Substitutions in a helical minibinder against the putative HNH nuclease YajD

The target is putative HNH nuclease YajD from Eubacteriales, possibly a single domain of it: MALKKLCAKCGRIIDYGNRYCDRCQVIADKMKKDRSKNYNRNNRDKETQSFYNSSEWKAIVSVVKLRDQGLCLHCLSKNKLSYYNAIHHIEELKENKDKALDIDNLICLCRSCHAKIHSEYKTKNKSELQNKLRELVGGYNKVL

The starting binder has 63 residues: QEITVSKEELKMAKAHYKRAKKLYKKLKKKSDKSDAYERMLKHAYKILKRAKARYKFALKLQQ

Computed backbone of the complex, before any changes:
């Protein structure tokens, strides 16, 4: 009686000693090949990781938190107090690396506002939302 | 109508000023300054000036 196990990908019953069934093995081999081809493109991900570990990024995070007093500026614009959860790039890092350390491109947001804004960034409303966020940063600096 | 400042508001203004001063001093110590770091240092100084002015104003209104 041969030992049985489940295919690691689809869950079909297969003989012990194989990780995948025949169909999933073909897919896994193709994915392994595609992963090798894409490895050099992931060098940009290493650049991004290095950026977020940089002393410059850590310093600007401290300045932005101090500027926004640790509050979500989007909530504050609606007369609500909420602590920030993330510092958001108004023009995203992949969109414009030249503004990655531009304080006027950075805004403190709470978790819920950050999630809503990311969702809306996937729509045609992105540019309008970016302008709104720029106004929040600019207006907060003038009032304070 | 009289404009006054609570003890809690004064305490918060002082704490914010002290944090701004500490951050500015830390950033200014760095000898290697890129253009981006220079811009950040200017912003930190602006925040410090504003925080100082607010704290001084809050002190005047405490009475």

The site is a largely helical patch around target Ala59, Ile60, Val63 and Leu66, bordered by Arg67, Gln69, Ile103, Asn141 and Leu144. Two binder helices lie against it, the first presenting His16, Ala20 and Leu23, the second Met40, His43, Ile47, Arg50 and Arg54. All structures and outcomes here are computed, not measured. Each candidate is made from, and compared with, the best design so far, called the template.

How does p.Tyr37Trp + p.Arg50Lys stack up against the template? It is predicted to come out ahead. On the second helix, Tyr37 only grazes target Ala59, whereas tryptophan lies against Ser55, Glu56 and Ala59. Lys50 gives up arginine's backbone hydrogen bonds to target Asn141 and Leu144, and binder Arg54 leaves Leu144. The broader ring plausibly outweighs these losses, though neither substitution is tested alone. Both enter the template.

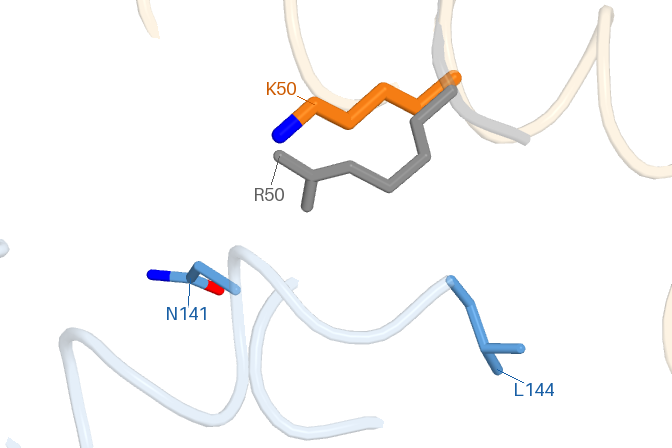
Here p.Arg50Lys appears beside target Asn141 and Leu144, with the old side chain gray, the new one orange and target residues blue. Here and below, any dashes link polar atoms that lie close in one sampled model; only those that persist from model to model count as bonds in the text.

Does p.Ala44Arg + p.Arg54Met bind more tightly or more loosely? Far more loosely, by prediction. In the template, Ala44 just brushes target Val63, and Arg54 just brushes Gln69. The candidate has no reliable placement on the target. Arginine may be too bulky and charged beside Val63, but that is a guess.

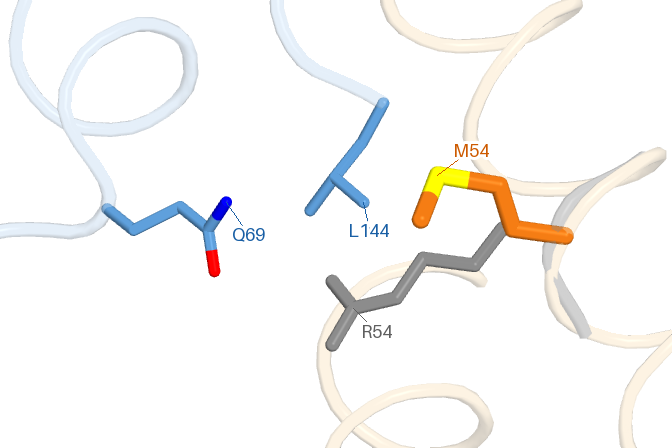
The p.Arg54Met substitution is overlaid on the template's pose, near target Gln69 and Leu144.

Does p.His16Arg + p.Ala20Leu make a better or a worse binder? A much worse one, the model suggests. Both first-helix residues originally rest on target Leu66, with His16 also reaching Gln69. No trustworthy pose emerges afterward. Leucine may crowd a space that alanine fits, although the arginine could also be responsible.

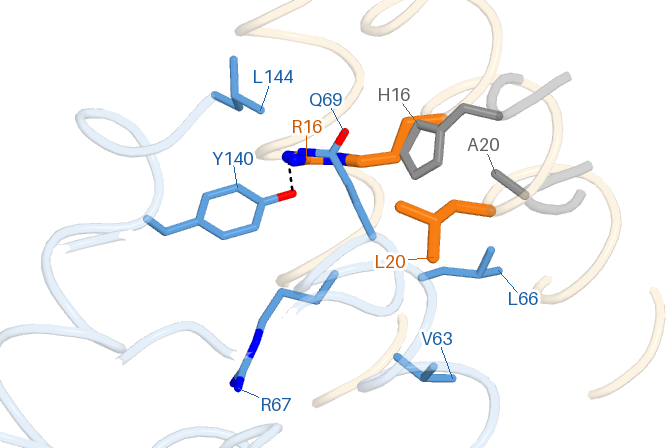
The view shows p.His16Arg + p.Ala20Leu with target Leu66, Gln69 and their neighbors.

Is p.Leu27Arg + p.Lys30Glu better, worse or the same? Its predicted binding is far worse. Leu27, on the first helix, skims target Ala59 and Val63, and Lys30, in the loop, skims Ser55 and Glu56. The new complex is too uncertain to read. Glutamate might repel Glu56, and arginine might suit the nonpolar patch poorly.

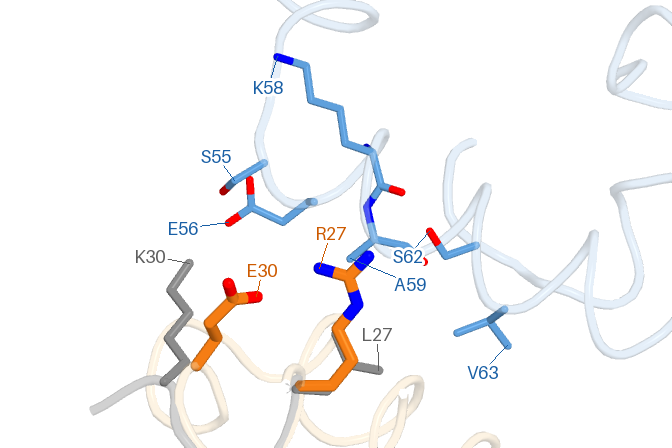
Overlaid on the template's pose, p.Leu27Arg + p.Lys30Glu appears near target Ser55, Glu56, Ala59 and Val63.

Would p.His43Tyr bind better or worse than the template? Better, according to the prediction. Histidine on the second helix touches only target Ile103. Tyrosine keeps that contact, leans on Arg67 and hydrogen-bonds to Asp104. A larger ring with a polar tip seems to suit this mixed surface. The gain belongs to this single substitution, which is carried forward.

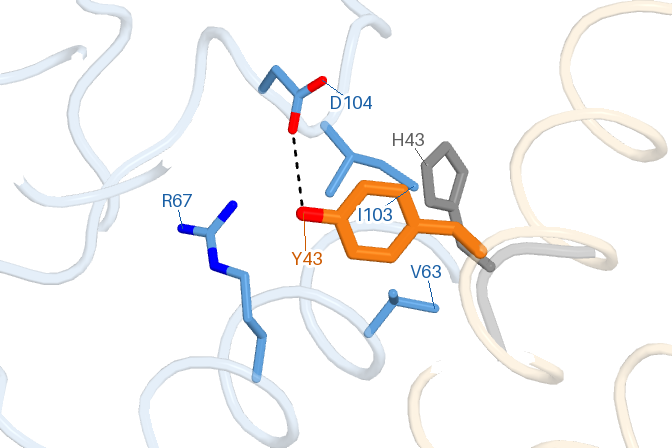
The p.His43Tyr substitution is drawn with target Val63, Arg67, Ile103 and Asp104.

Where does p.Asp32Asn stand against the template? Roughly level in computed binding. Neither residue at this loop position stays in contact with the target, which probably explains why removing the charge matters little. Binder Tyr43 and Lys50 gain hydrogen bonds to target Asn141, without an overall benefit. The template stays.

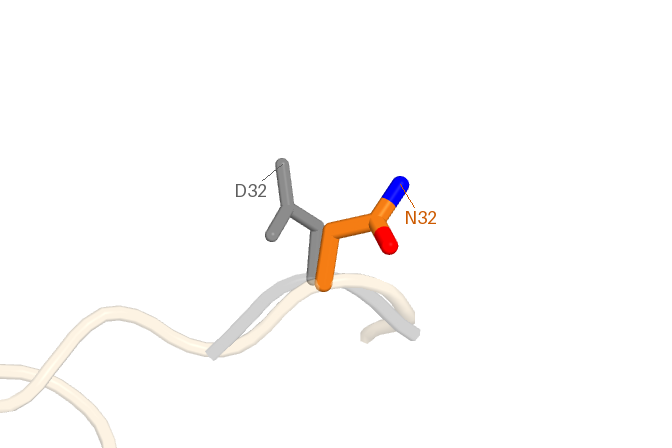
The p.Asp32Asn substitution is shown with no target residue near enough to draw.

Is the hold of p.Trp37His + p.Lys50Val tighter or looser? It is expected to be far looser. Trp37 covers target Ser55, Glu56 and Ala59, while Lys50 only grazes Tyr140 and Asn141. The candidate finds no dependable pose. A smaller, more polar ring may cover that helix less well, though valine's poor helix propensity could contribute.

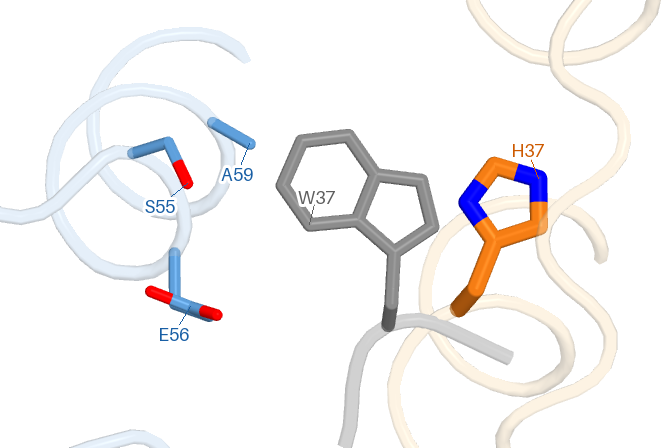
The close-up shows p.Trp37His by target Ser55, Glu56 and Ala59.

Does p.Leu23Met + p.Leu27Ile improve or weaken the binder? It is predicted to weaken it greatly. Leu23 nestles against target Ser62, Val63 and Leu66, with Leu27 at the margin near Ala59. The model cannot place this candidate with confidence. Both replacements remain hydrophobic, so shape may matter here, but the contacts do not settle the cause.

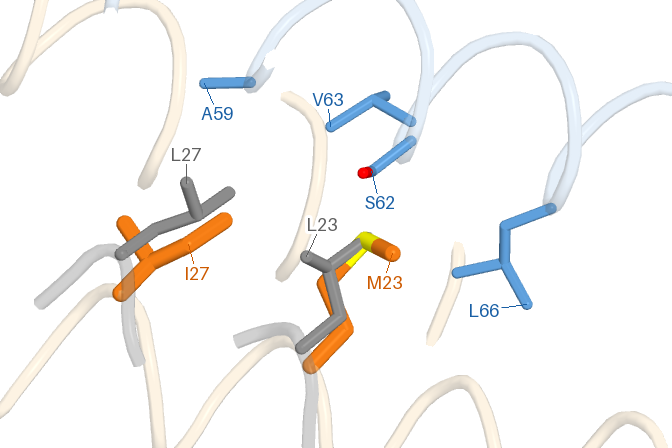
The pair p.Leu23Met + p.Leu27Ile appears with target Ala59, Ser62, Val63 and Leu66.

Is p.Met40Ile + p.Leu41Ile better, worse or unchanged? Better, as modelled. On the second helix, Met40 touches target Ala59, Ile60 and Ile103, while isoleucine touches Glu56, Ala59 and Ile60. Position 41 has no lasting target contact either way. Binder Ser34 gains a hydrogen bond to target Glu56, and binder Ile47 settles onto Val63. Binder Tyr43 trades target Arg67 and Asp104 for Ile60. The compact isoleucine at 40 may seat the helix more closely, though an indirect effect of Ile41 is possible. Both join the template.

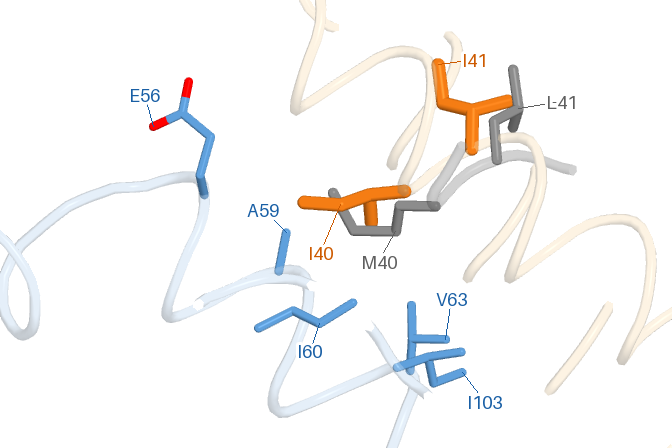
The pair p.Met40Ile + p.Leu41Ile is shown with target Glu56, Ala59, Ile60, Val63 and Ile103.

Would p.Tyr43Arg + p.Ile47Asp bind better or worse? Far worse, by prediction. Arg43 forms a salt bridge with target Asp104, but lies near the like-charged Arg67 and loses tyrosine's contacts with Ile60 and Asp102. Asp47 largely abandons isoleucine's packing against target Val63, Leu66 and Arg67. Binder His16 and Ala20 also lose interactions with Leu66. A salt bridge apparently cannot repay so much lost packing.

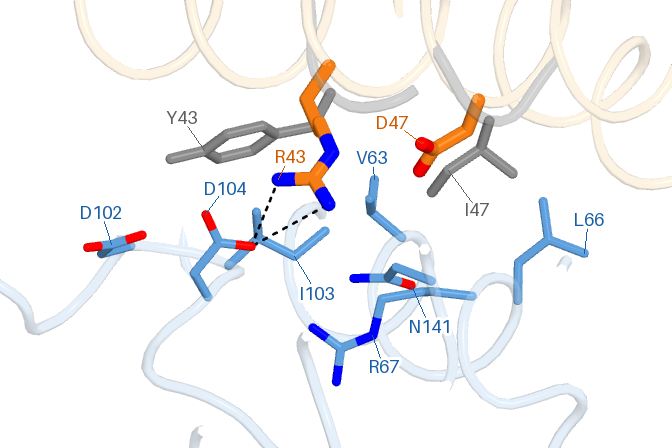
The view places p.Tyr43Arg + p.Ile47Asp among target residues including Val63, Leu66, Arg67 and Asp104.

How does p.Ile47Lys + p.Arg54Tyr compare with the template? It falls far behind in the model. Lys47 keeps target Arg67 and hydrogen-bonds to Asn141, but leaves Val63 and Leu66. Tyr54 loses arginine's packing and backbone hydrogen bond with target Leu144, and binder His16 loses its hold on Leu66 and Gln69. With both charges disfavored at 47, though each in a pair, that position probably needs a hydrophobic residue.

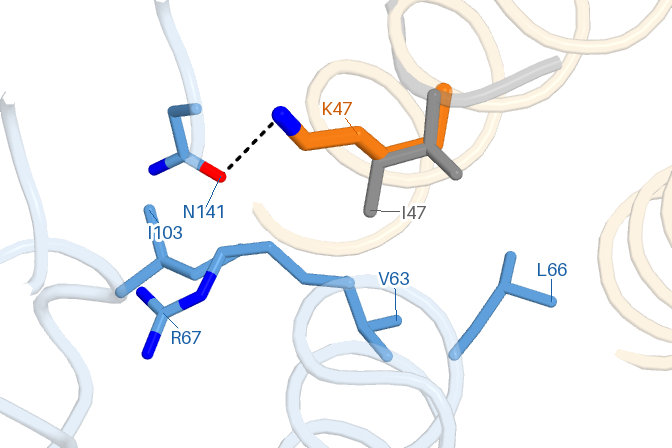
The p.Ile47Lys substitution appears with target Val63, Leu66, Arg67, Ile103 and Asn141.

Does p.Trp37Phe + p.Arg39Lys bind more tightly or more loosely? Neither; it is predicted to bind about as well. Phenylalanine covers target Ser55, Glu56 and Ala59 as tryptophan does, suggesting that a hydrophobic ring is what counts. Position 39, on the same helix, stays clear of the target. Binder Leu27 gains target Ala59, while binder Lys30 loses Ser55 and Ile47 loses Val63. The template is retained.

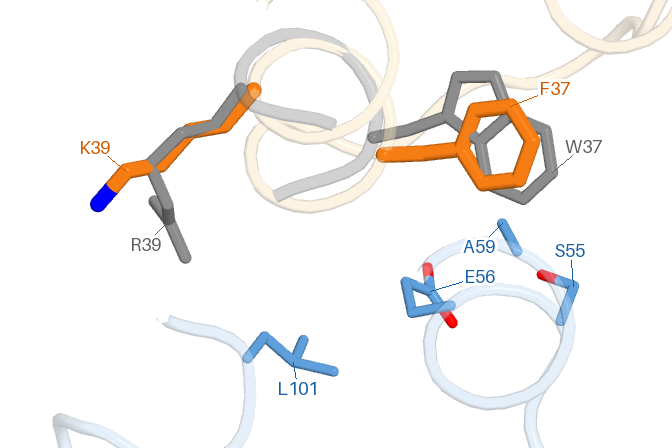
The pair p.Trp37Phe + p.Arg39Lys is drawn with target Ser55, Glu56, Ala59 and Leu101.

Is the binder better or worse for p.Lys30Leu + p.Ile40Ala? Much worse, as computed. Leucine cannot make the hydrogen bond that Lys30 offers target Ser55. Alanine only skims the surface where Ile40 meets target Glu56, Ala59 and Ile60. Binder Ser34, Tyr43 and Ile47 lose the contacts that arrived with Ile40. An underfilled position 40 seems the likelier cause, since the previous candidate tolerates losing the Ser55 bond.

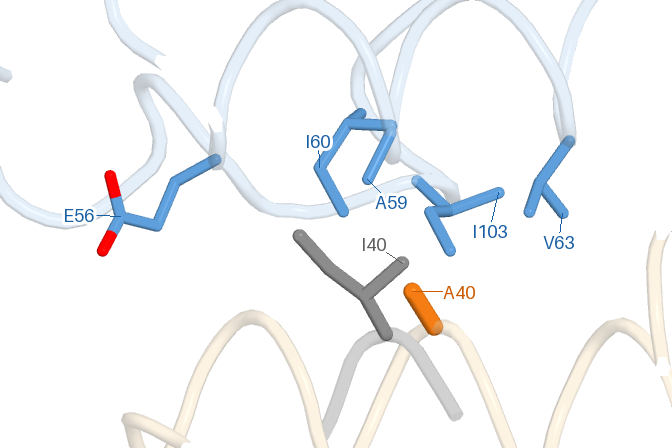
The close-up shows p.Ile40Ala beside target Glu56, Ala59, Ile60, Val63 and Ile103.

Is p.Arg19Met better, worse or the same? About the same in predicted binding. Arginine on the first helix hardly reaches target Leu66, whereas methionine rests on it. Meanwhile binder Lys50 loses its backbone hydrogen bond to target Asn141. These changes may cancel, and the template stays.

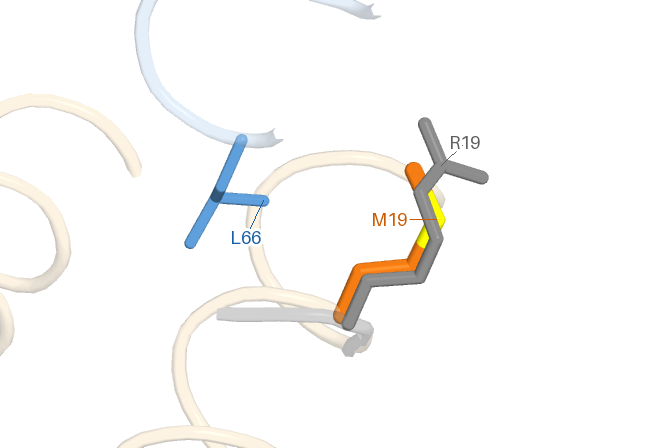
The p.Arg19Met substitution is shown next to target Leu66.

Would p.Tyr43Leu + p.Lys50Ala do better or worse than the template? Worse, the prediction says. Leucine retains target Ile103 but not tyrosine's reach to Ile60 and Asp102. Ala50 touches target Leu144 but cannot supply lysine's hydrogen bond to Asn141. Since the previous candidate loses that bond without penalty, the missing ring is the likelier explanation.

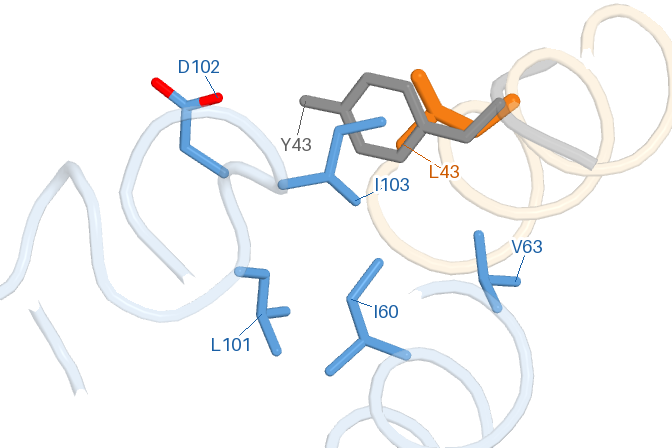
The view shows p.Tyr43Leu with target Ile60, Val63, Leu101, Asp102 and Ile103.

How does p.Arg39Gln + p.Ile40Gln measure up? It is predicted to trail far behind. Arg39 has no lasting target contact, while Ile40 sits on target Glu56, Ala59 and Ile60. The candidate yields no credible pose. A polar amide against this mostly nonpolar surface is the probable trouble, as methionine and isoleucine both work at 40.

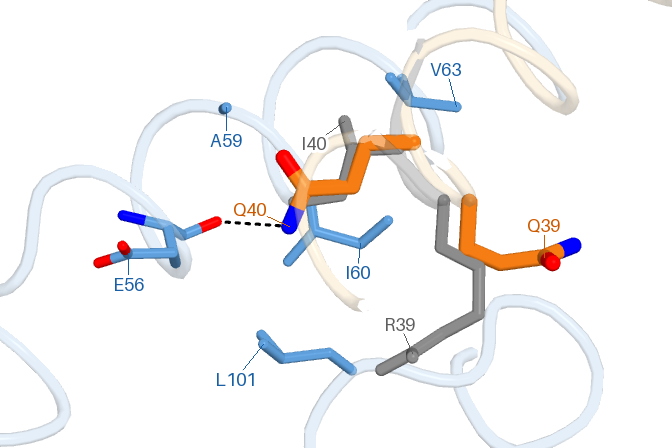
The pair p.Arg39Gln + p.Ile40Gln appears near target Glu56, Ala59, Ile60, Val63 and Leu101.

Does p.Tyr43Trp tighten or loosen binding? Neither; computed binding is similar. Tryptophan keeps tyrosine's contacts with target Ile60, Asp102 and Ile103 and adds Leu101. Either large ring appears sufficient, and the extra reach brings no clear gain. Tyr43 stays.

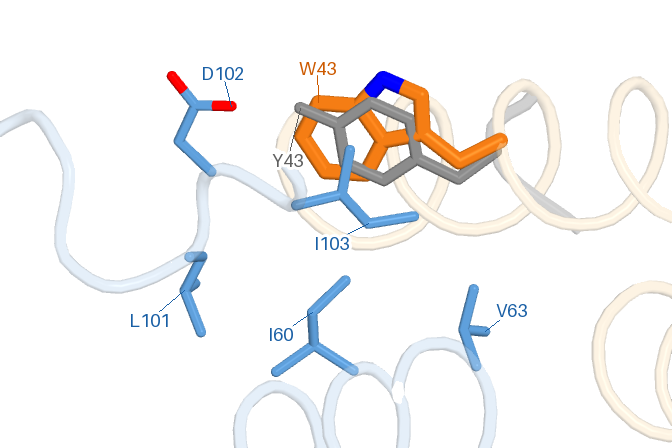
The p.Tyr43Trp substitution is drawn with target Ile60, Val63, Leu101, Asp102 and Ile103.

Does p.His16Trp + p.Ala44Ser give a better or a worse binder? A comparable one, by prediction. Like histidine, tryptophan has a ring NH, and it preserves the hydrogen bond to the backbone of target Leu66 and the contact with Gln69, while adding packing on Leu66. Ser44, nearly as small as alanine, still only brushes target Val63. Neither is adopted.

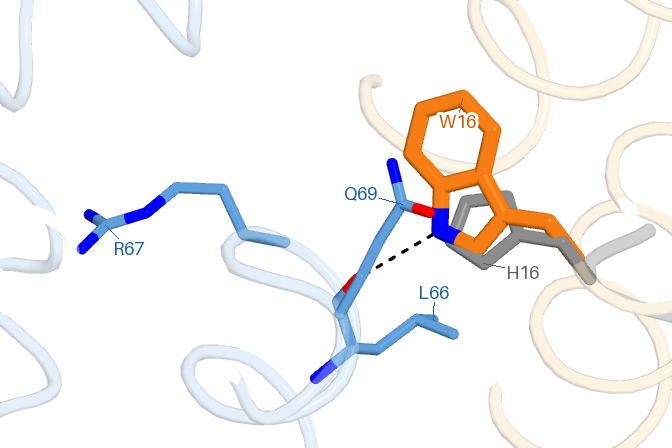
The close-up shows p.His16Trp by target Leu66, Arg67 and Gln69.

Is p.His16Val + p.Trp37Arg better, worse or the same? Far worse, as modelled. Valine loses histidine's hold on target Leu66 and Gln69. Arg37 merely grazes target Ser55 and Ala59, where tryptophan lay against the helix. Binder Asp32 also comes near the like-charged target Glu56, and binder Tyr43 and Ile47 lose Ile60 and Val63, respectively. Both missing rings may matter, but their shares cannot be separated.

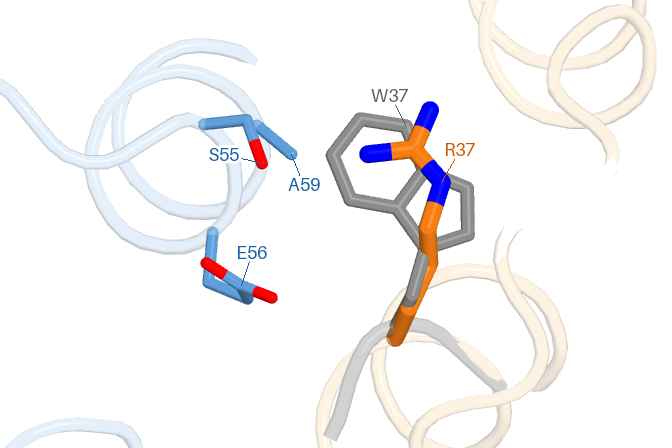
The p.Trp37Arg substitution is shown with target Ser55, Glu56 and Ala59.

The best design overall carries p.Tyr37Trp + p.Met40Ile + p.Leu41Ile + p.His43Tyr + p.Arg50Lys. It is predicted to bind far better than the starting design, and its interface is modelled with confidence.

Its sequence is: QEITVSKEELKMAKAHYKRAKKLYKKLKKKSDKSDAWERIIKYAYKILKKAKARYKFALKLQQ

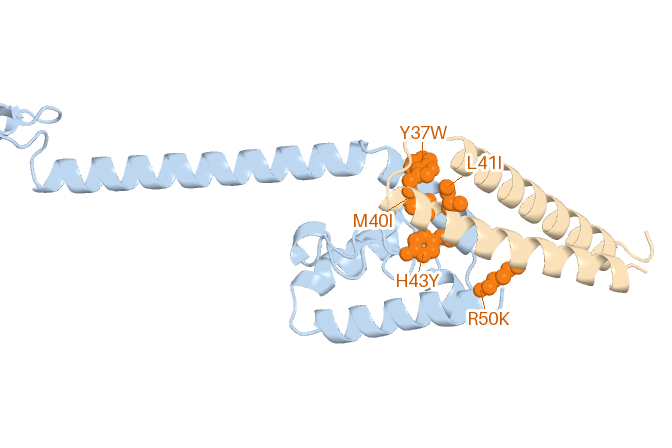
The whole final complex shows the target in pale blue and the binder in pale orange, with side chains that differ from the start as orange spheres.

For this target, the predictions favor a hydrophobic stripe along the binder's second helix: tryptophan or phenylalanine at 37 over target Ser55 to Ala59, isoleucine at 40 against Ala59 and Ile60, tyrosine or tryptophan at 43 against Ile103, and isoleucine at 47 against Val63 and Leu66. On the first helix they favor a hydrogen-bonding ring at 16, with Ala20 and Leu23 kept against target Leu66. At the rim, binder Lys30 and Ser34 hydrogen-bond to target Ser55 and Glu56, and binder Lys50 and Arg54 to the backbone of Asn141 and Leu144, though these bonds come and go. Binder positions 19, 32 and 39 show some latitude.

The predictions disfavor charges at binder positions 37, 43 and 47, tiny or polar residues at 40, loss of the ring at 16, and bulk at 20 or 44, although these warnings rest on paired substitutions. They favor preserving the central packing over trading it for a new salt bridge or hydrogen bond.